Q: What is the target?

A: An ATP-binding protein from Actinomycetes, possibly just one domain of it. The site is a strand edge flanked by a helix and loops.

Q: Here is the target: MDIKIGLAESPRELVITTTGDQEDLLSRITRAIEGGEPTLTLTDDRGRSFIIRTERISYVEVGNATSHTVGFAS

And the starting 80-residue minibinder: SRRLREELRKLFKRLREAVAQFKIKASVSRIIPNPNFEPRILKRAVKRYARQFEGFPESRELREIKRLIREILKVLEELQ

The predicted pose of the binder on its target:
């Protein structure tokens, strides 16, 4: 599942691929942005942590869990 | 203005709720705004977000989603 983050002064989105639960991520991200937390921390599917100052976030788009499954059967 | 930004917050909340009900039948993303942020960036993102709904048959649910998106874009224009 992809999380796309629009940032201040950037024409490009930050894209984070995660295995997290969609509803949990929606709740956490909404809380961070609307609750005035200083940072949002997300972890990608490779275990990398991204710490993003919420004041720099214009929007977050949380993708649906339906992604292409590339099944290269042997 | 604070009044427009609060209206924007409410509209996005309604949009998320409408999409949640629609989501059961379709693969679409959810968008969470920072309503105190630069309206030009958010407007571009909302226009792109709206295109996800172009491939579905008309329904009352889809019309409500599109109506909410149009209202959001109007508020964003006023904020510019």
């Amino acid at each position: 599942m992809d999380i796309k983050i629009g940032l201040a002064e950037s024409p490009r989105e930050l894209v984070i691929t995660t295995t997290g639960d969609q509803e949990d991520l929606l709740s956490r991200i909404t809380r961070a942005i609307e609750g005035g937390e200083p940072t949002l921390t997300l972890t990608d599917d490779r275990g990398r942590s991204f710490i993003i100052r919420t004041e720099r976030i214009s929007y977050v788009e949380v993708g649906n869990a339906t992604s292409h499954t590339v099944g290269f059967a042997s | 203005s604070r009044r427009l930004r609060e209206e924007l917050r409410k509209l996005f909340k309604r949009l998320r709720e409408a999409v949640a009900q629609f989501k059961i039948k379709a693969s679409v993303s959810r968008i969470i705004p920072n309503p105190n942020f630069e309206p030009r960036i958010l407007k571009r993102a909302v226009k792109r977000y709206a295109r996800q709904f172009e491939g579905f048959p008309e329904s009352r649910e889809l019309r409500e989603i599109k109506r909410l998106i149009r209202e959001i874009l109007k508020v964003l224009e006023e904020l510019q």

How do they meet?

A: Binder R30, I32 and N34 form backbone hydrogen bonds with target V62, V60 and S58, while the binder's second helix covers target Y59. All structures and shifts in binding here are computed, with no measurement to confirm them.

Q: Taking that binder as the parent sequence, what about R16F and L42F? Helical R16 forms a salt bridge with target E34, and L42 touches target Y59.

A: Predicted affinity is far lower. F16 loses the bridge, while F42 still meets Y59. Either change could be responsible.

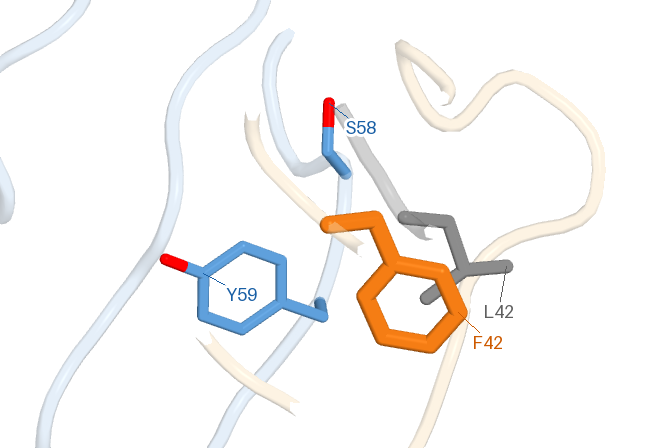
L42F beside target S58 and Y59, with the old side chain gray, the new one orange and target residues blue. These views use one predicted model apiece and draw its polar contacts as dashes; the discussion ignores those that don't recur across predictions.

Q: R30G and F37Y? Strand residue R30 bridges to target E23 and touches L26; loop residue F37 contacts target A8, I57 and S58.

A: The variant ranks lower. G30 keeps only its backbone bond, and Y37 touches only S58. The thinner interface may explain it.

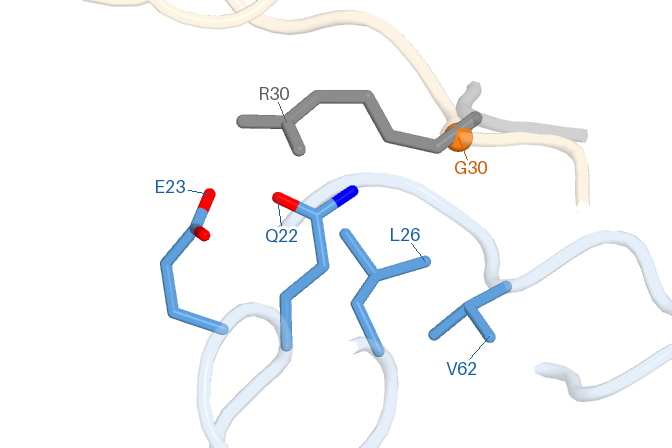
R30G with target E23, L26 and V62.

Q: I32Y and R48E? Strand residue I32 rests against target L26 and I29; helical R48 pairs with target E13 and E61.

A: The pair is predicted to be tolerated. Y32 reaches target T30 and I33 and hydrogen-bonds to E34, perhaps offsetting the salt bridges lost from binder positions 48 and 16.

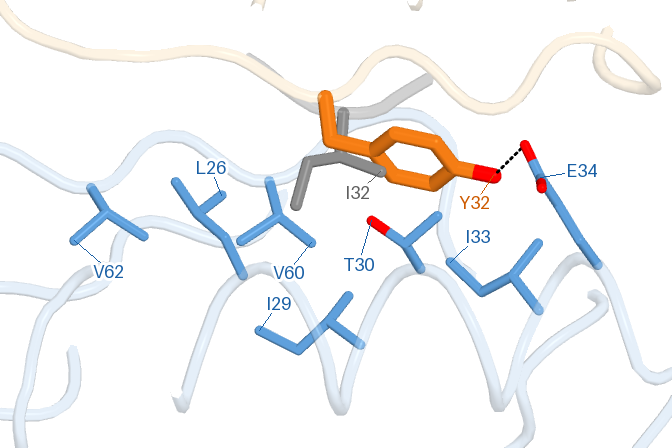
I32Y among target L26, I29, T30, I33 and E34.

Q: K23Q and F37G? Loop residue K23 grazes target Q22 and N64; F37 covers target A8, I57 and S58.

A: This comes out ahead in the prediction and becomes the parent sequence. Neither new residue makes much contact, but binder E38 gains a backbone hydrogen bond to target S58. Glycine may let the loop settle differently, though its effect isn't isolated.

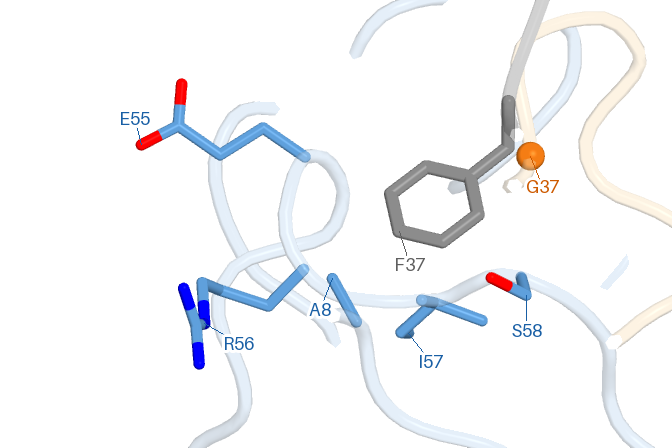
F37G near target A8, I57 and S58.

Q: Q23L and R30H? Q23 has no stable contact, while R30 pairs with target E23.

A: The predicted effect is strongly negative. L23 stays uninvolved, and H30 still touches target L26 but loses the salt bridge. Shorter and mostly neutral, histidine probably cannot stand in for arginine.

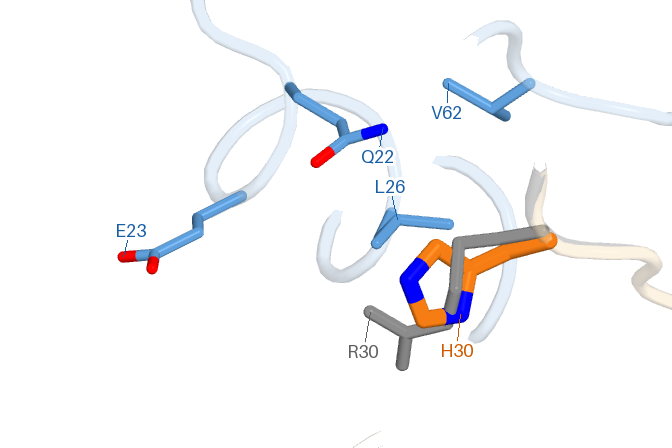
R30H facing target E23 and L26.

Q: G37S and L42T? Both old residues skim target S58, and L42 also brushes Y59.

A: It ranks far lower. The model cannot place this binder reliably, so contacts offer no explanation.

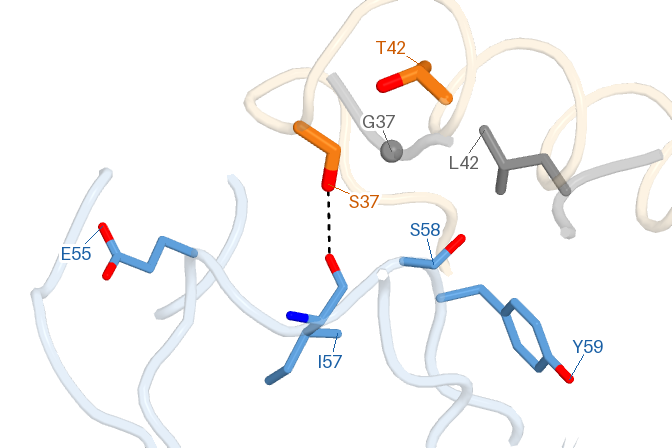
G37S and L42T near target I57, S58 and Y59.

Q: S29A and N34D, flanking the strand? S29 hydrogen-bonds to target E61, and N34 to the backbone of target T54 and I57.

A: These are predicted to be very damaging. Those bonds vanish, although the strand pairing survives. Aspartate lacks asparagine's hydrogen-bond donor, a plausible contributor.

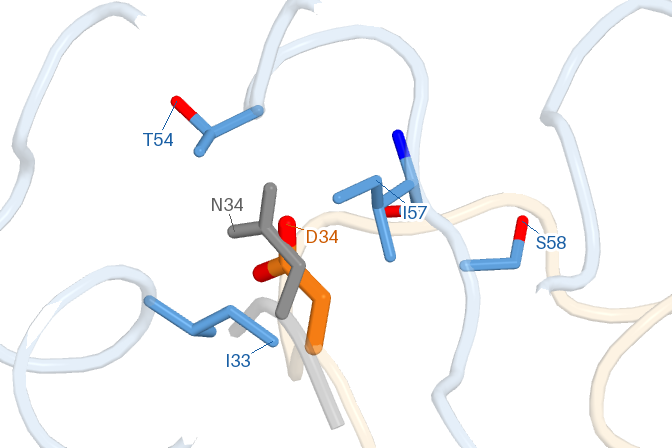
N34D with target I33, T54, I57 and S58.

Q: S29P and L42M? S29 contacts target E61 and G63; L42 lightly meets target S58 and Y59.

A: The variant falls far behind in the prediction. P29 touches target G63 and A65 without bonding to E61, and M42 only grazes S58. Binder R16 also loses its salt bridge, so several losses may add up.

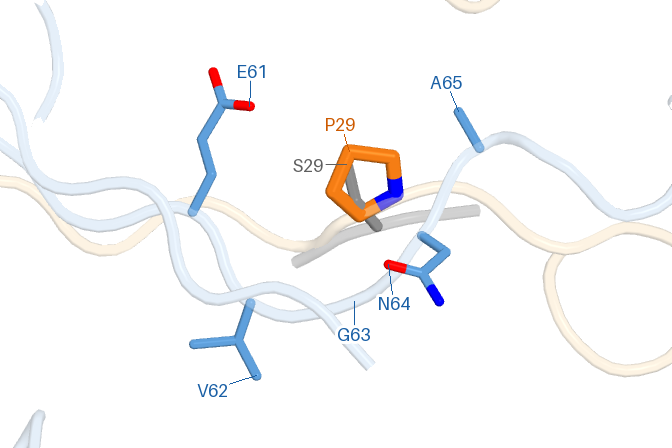
S29P alongside target E61, G63 and A65.

Q: I24G and N36E? Neither loop residue consistently touches the target.

A: Predicted affinity is higher, and both changes join the parent sequence. Neither makes contact itself. Binder E38 trades its bond to target S58 for contact with E9, which doesn't clearly explain the gain.

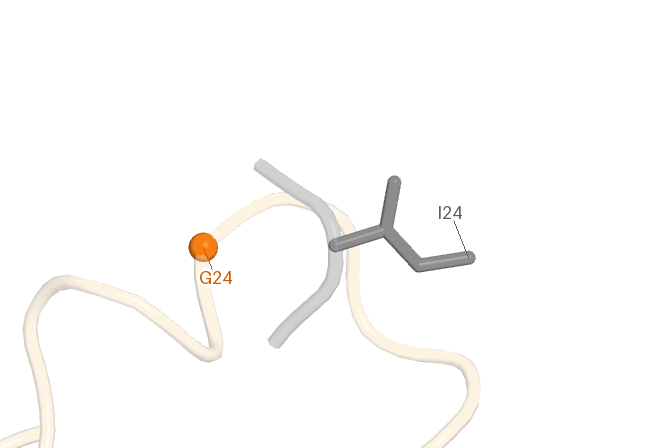
I24G, with the old binder overlaid on the new pose and no target residue near enough to draw.

Q: R30N and L42W? R30 holds target E23, and L42 brushes target S58 and Y59.

A: This ranks much lower, even though W42 hydrogen-bonds to the S58 backbone. The lost salt bridge, tryptophan's bulk or both may be to blame.

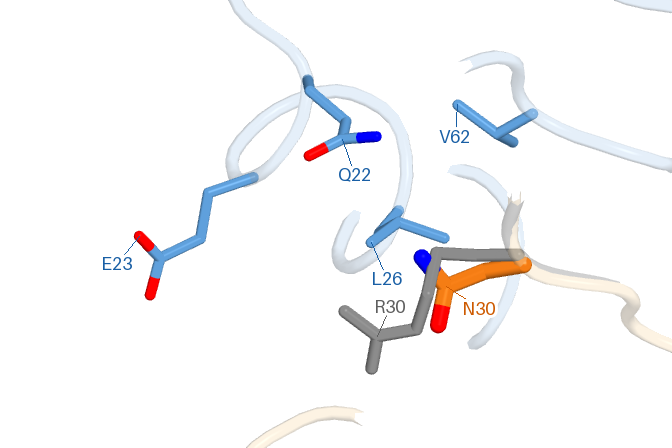
R30N opposite target E23, L26 and V62.

Q: S29Q and A45L? S29 bonds to target E61, and helical A45 touches target Y59.

A: The predicted effect is neutral. Q29 touches E61 without the bond, and L45 still meets Y59, suggesting that serine's bond is dispensable.

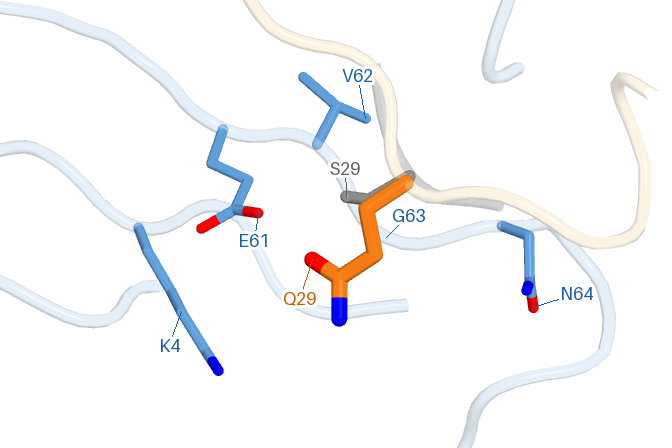
S29Q near target K4, E61 and G63.

Q: R30Y and I32W? R30 pairs with target E23; I32 lies against target L26 and I29.

A: It ranks about level. Y30 keeps only its backbone bond, but W32 spreads across target L26, I29, I33, V60 and V62 and hydrogen-bonds to T30. Filling that hydrophobic patch may compensate for the missing bridge.

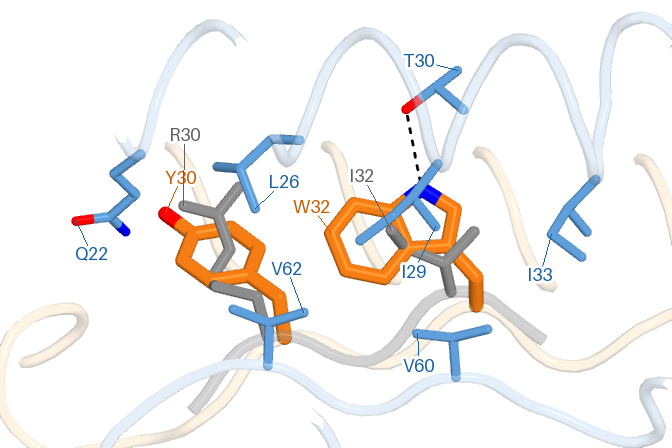
I32W and R30Y with target L26, I29, T30, I33 and V62.

Q: S27N and E38M, both in loops? S27 makes a backbone hydrogen bond to target N64, and E38 bonds to the backbone of target E9.

A: Predicted affinity is essentially unchanged. N27 pairs with the backbone of target T66 instead. M38 sheds both the bond and a nearby like charge at E9, effects that may cancel.

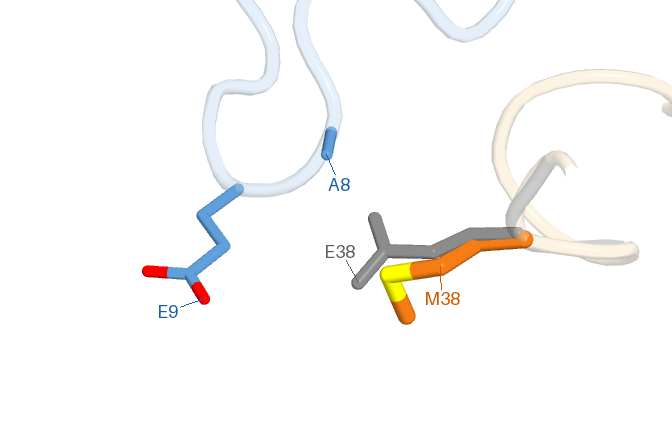
E38M beside target A8 and E9.

Q: S27D and A45D? S27 bonds to target N64, and A45 meets target Y59.

A: Together they are predicted to be tolerated. D27 touches N64, and D45 hydrogen-bonds to target S58, possibly balancing binder E38's lost contacts with target E9.

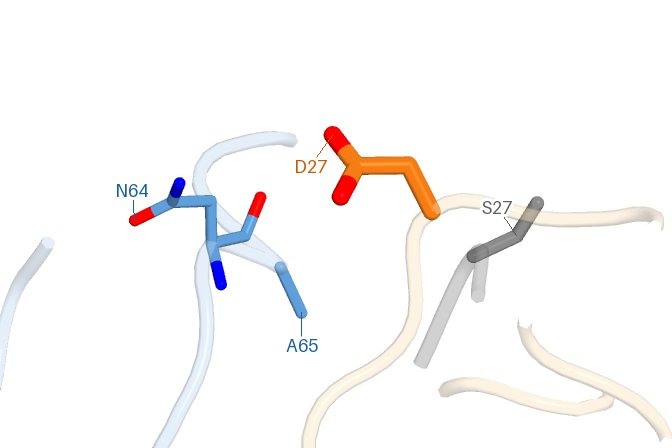
S27D next to target N64 and A65.

Q: I31L and F53L? Strand residue I31 touches target Y59; helical F53 has no lasting target contact.

A: The pair is predicted to be advantageous and enters the parent sequence. L31 still meets Y59, and L53 stays clear. Binder Q52 and E38 gain hydrogen bonds to target E61 and S58 respectively, so the benefit may be indirect.

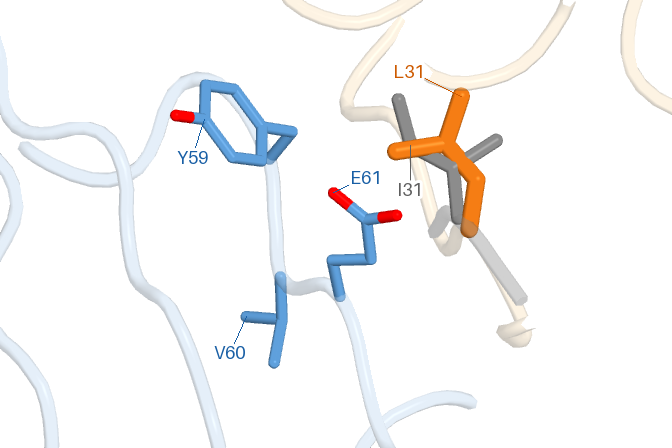
I31L against target Y59, V60 and E61.

Q: N34L and G37Y? N34 bonds to the backbone of target I57, and G37 skims target S58.

A: Predicted affinity is much lower. L34 touches target I33, T54, I57 and Y59 but loses that bond, and Y37 leans on S58. Nonpolar contact may be a poor substitute, or the loop may need glycine.

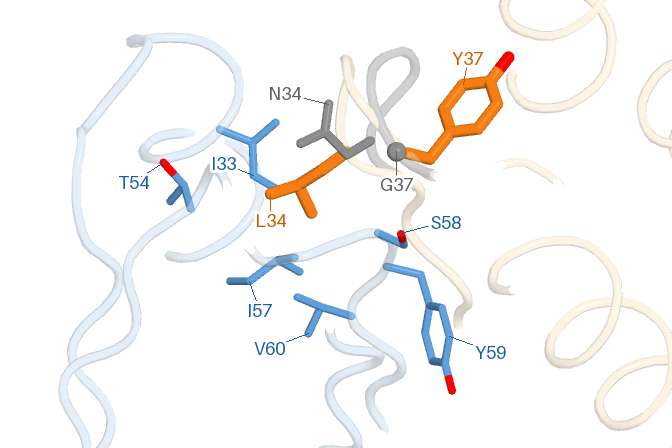
N34L and G37Y among target I33, T54, I57, S58 and Y59.

Q: S27T and L42F? S27 now pairs with the backbone of target T66; L42 grazes target S58 and Y59.

A: It comes out far behind in the prediction. T27 loses that pairing, F42 presses on Y59, and binder Q52 loses its bond to target E61. Every variant replacing L42 fares poorly, hinting that leucine helps seat the helix, though none changes it alone.

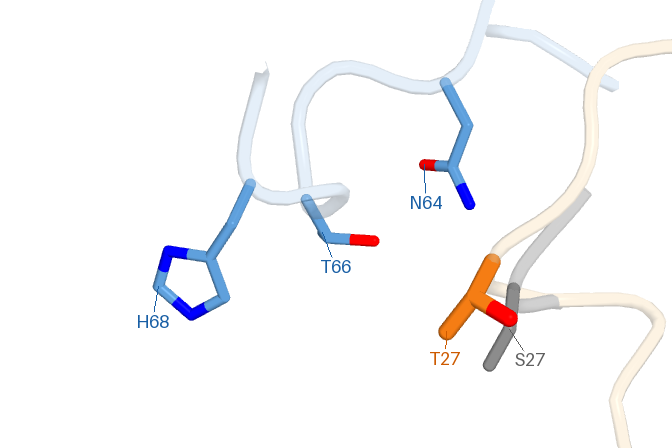
S27T near target N64, T66 and H68.

Q: R16E and E38Q? R16 bridges to target E34; E38 contacts target A8, E9 and S58.

A: The ranking hardly moves. E16 puts a like charge beside E34, while Q38 replaces one near E9 with a hydrogen bond, possibly an even trade.

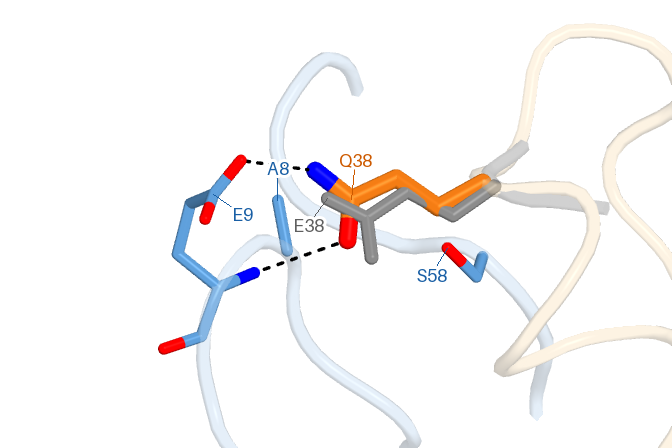
E38Q with target A8, E9 and S58.

Q: Which design ranks highest overall?

A: The one carrying K23Q, I24G, I31L, N36E, F37G and F53L, with predicted affinity far above the start: SRRLREELRKLFKRLREAVAQFQGKASVSRLIPNPEGEPRILKRAVKRYARQLEGFPESRELREIKRLIREILKVLEELQ

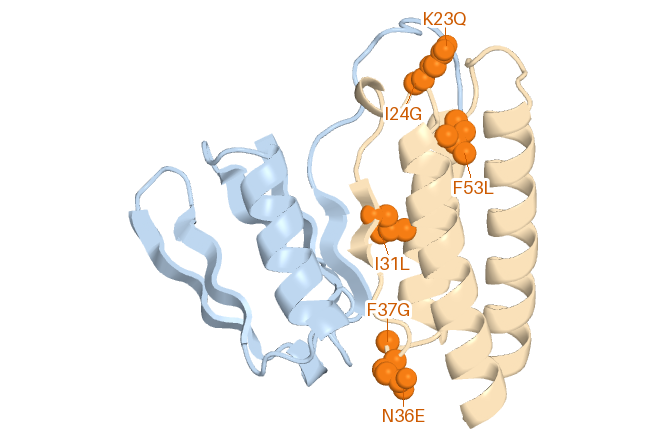
The final complex, target pale blue and binder pale orange, with side chains that differ from the start as orange spheres.

Q: What does this target want from a binder?

A: The predictions favor backbone pairing with target S58, V60 and V62, supported by arginine at binder position 30 for target E23, a large hydrophobic or aromatic residue at 32 for the target helix, and asparagine at 34 to bond with the target backbone. They also favor leucines at 31 and 42 near target Y59, and glycine at 37. The salt bridges from binder R16 and R48 seem negotiable.

Because changes come in pairs, these preferences are inferences. The predictions argue against replacing binder L42, N34 or G37, or giving up R30 without added contact nearby.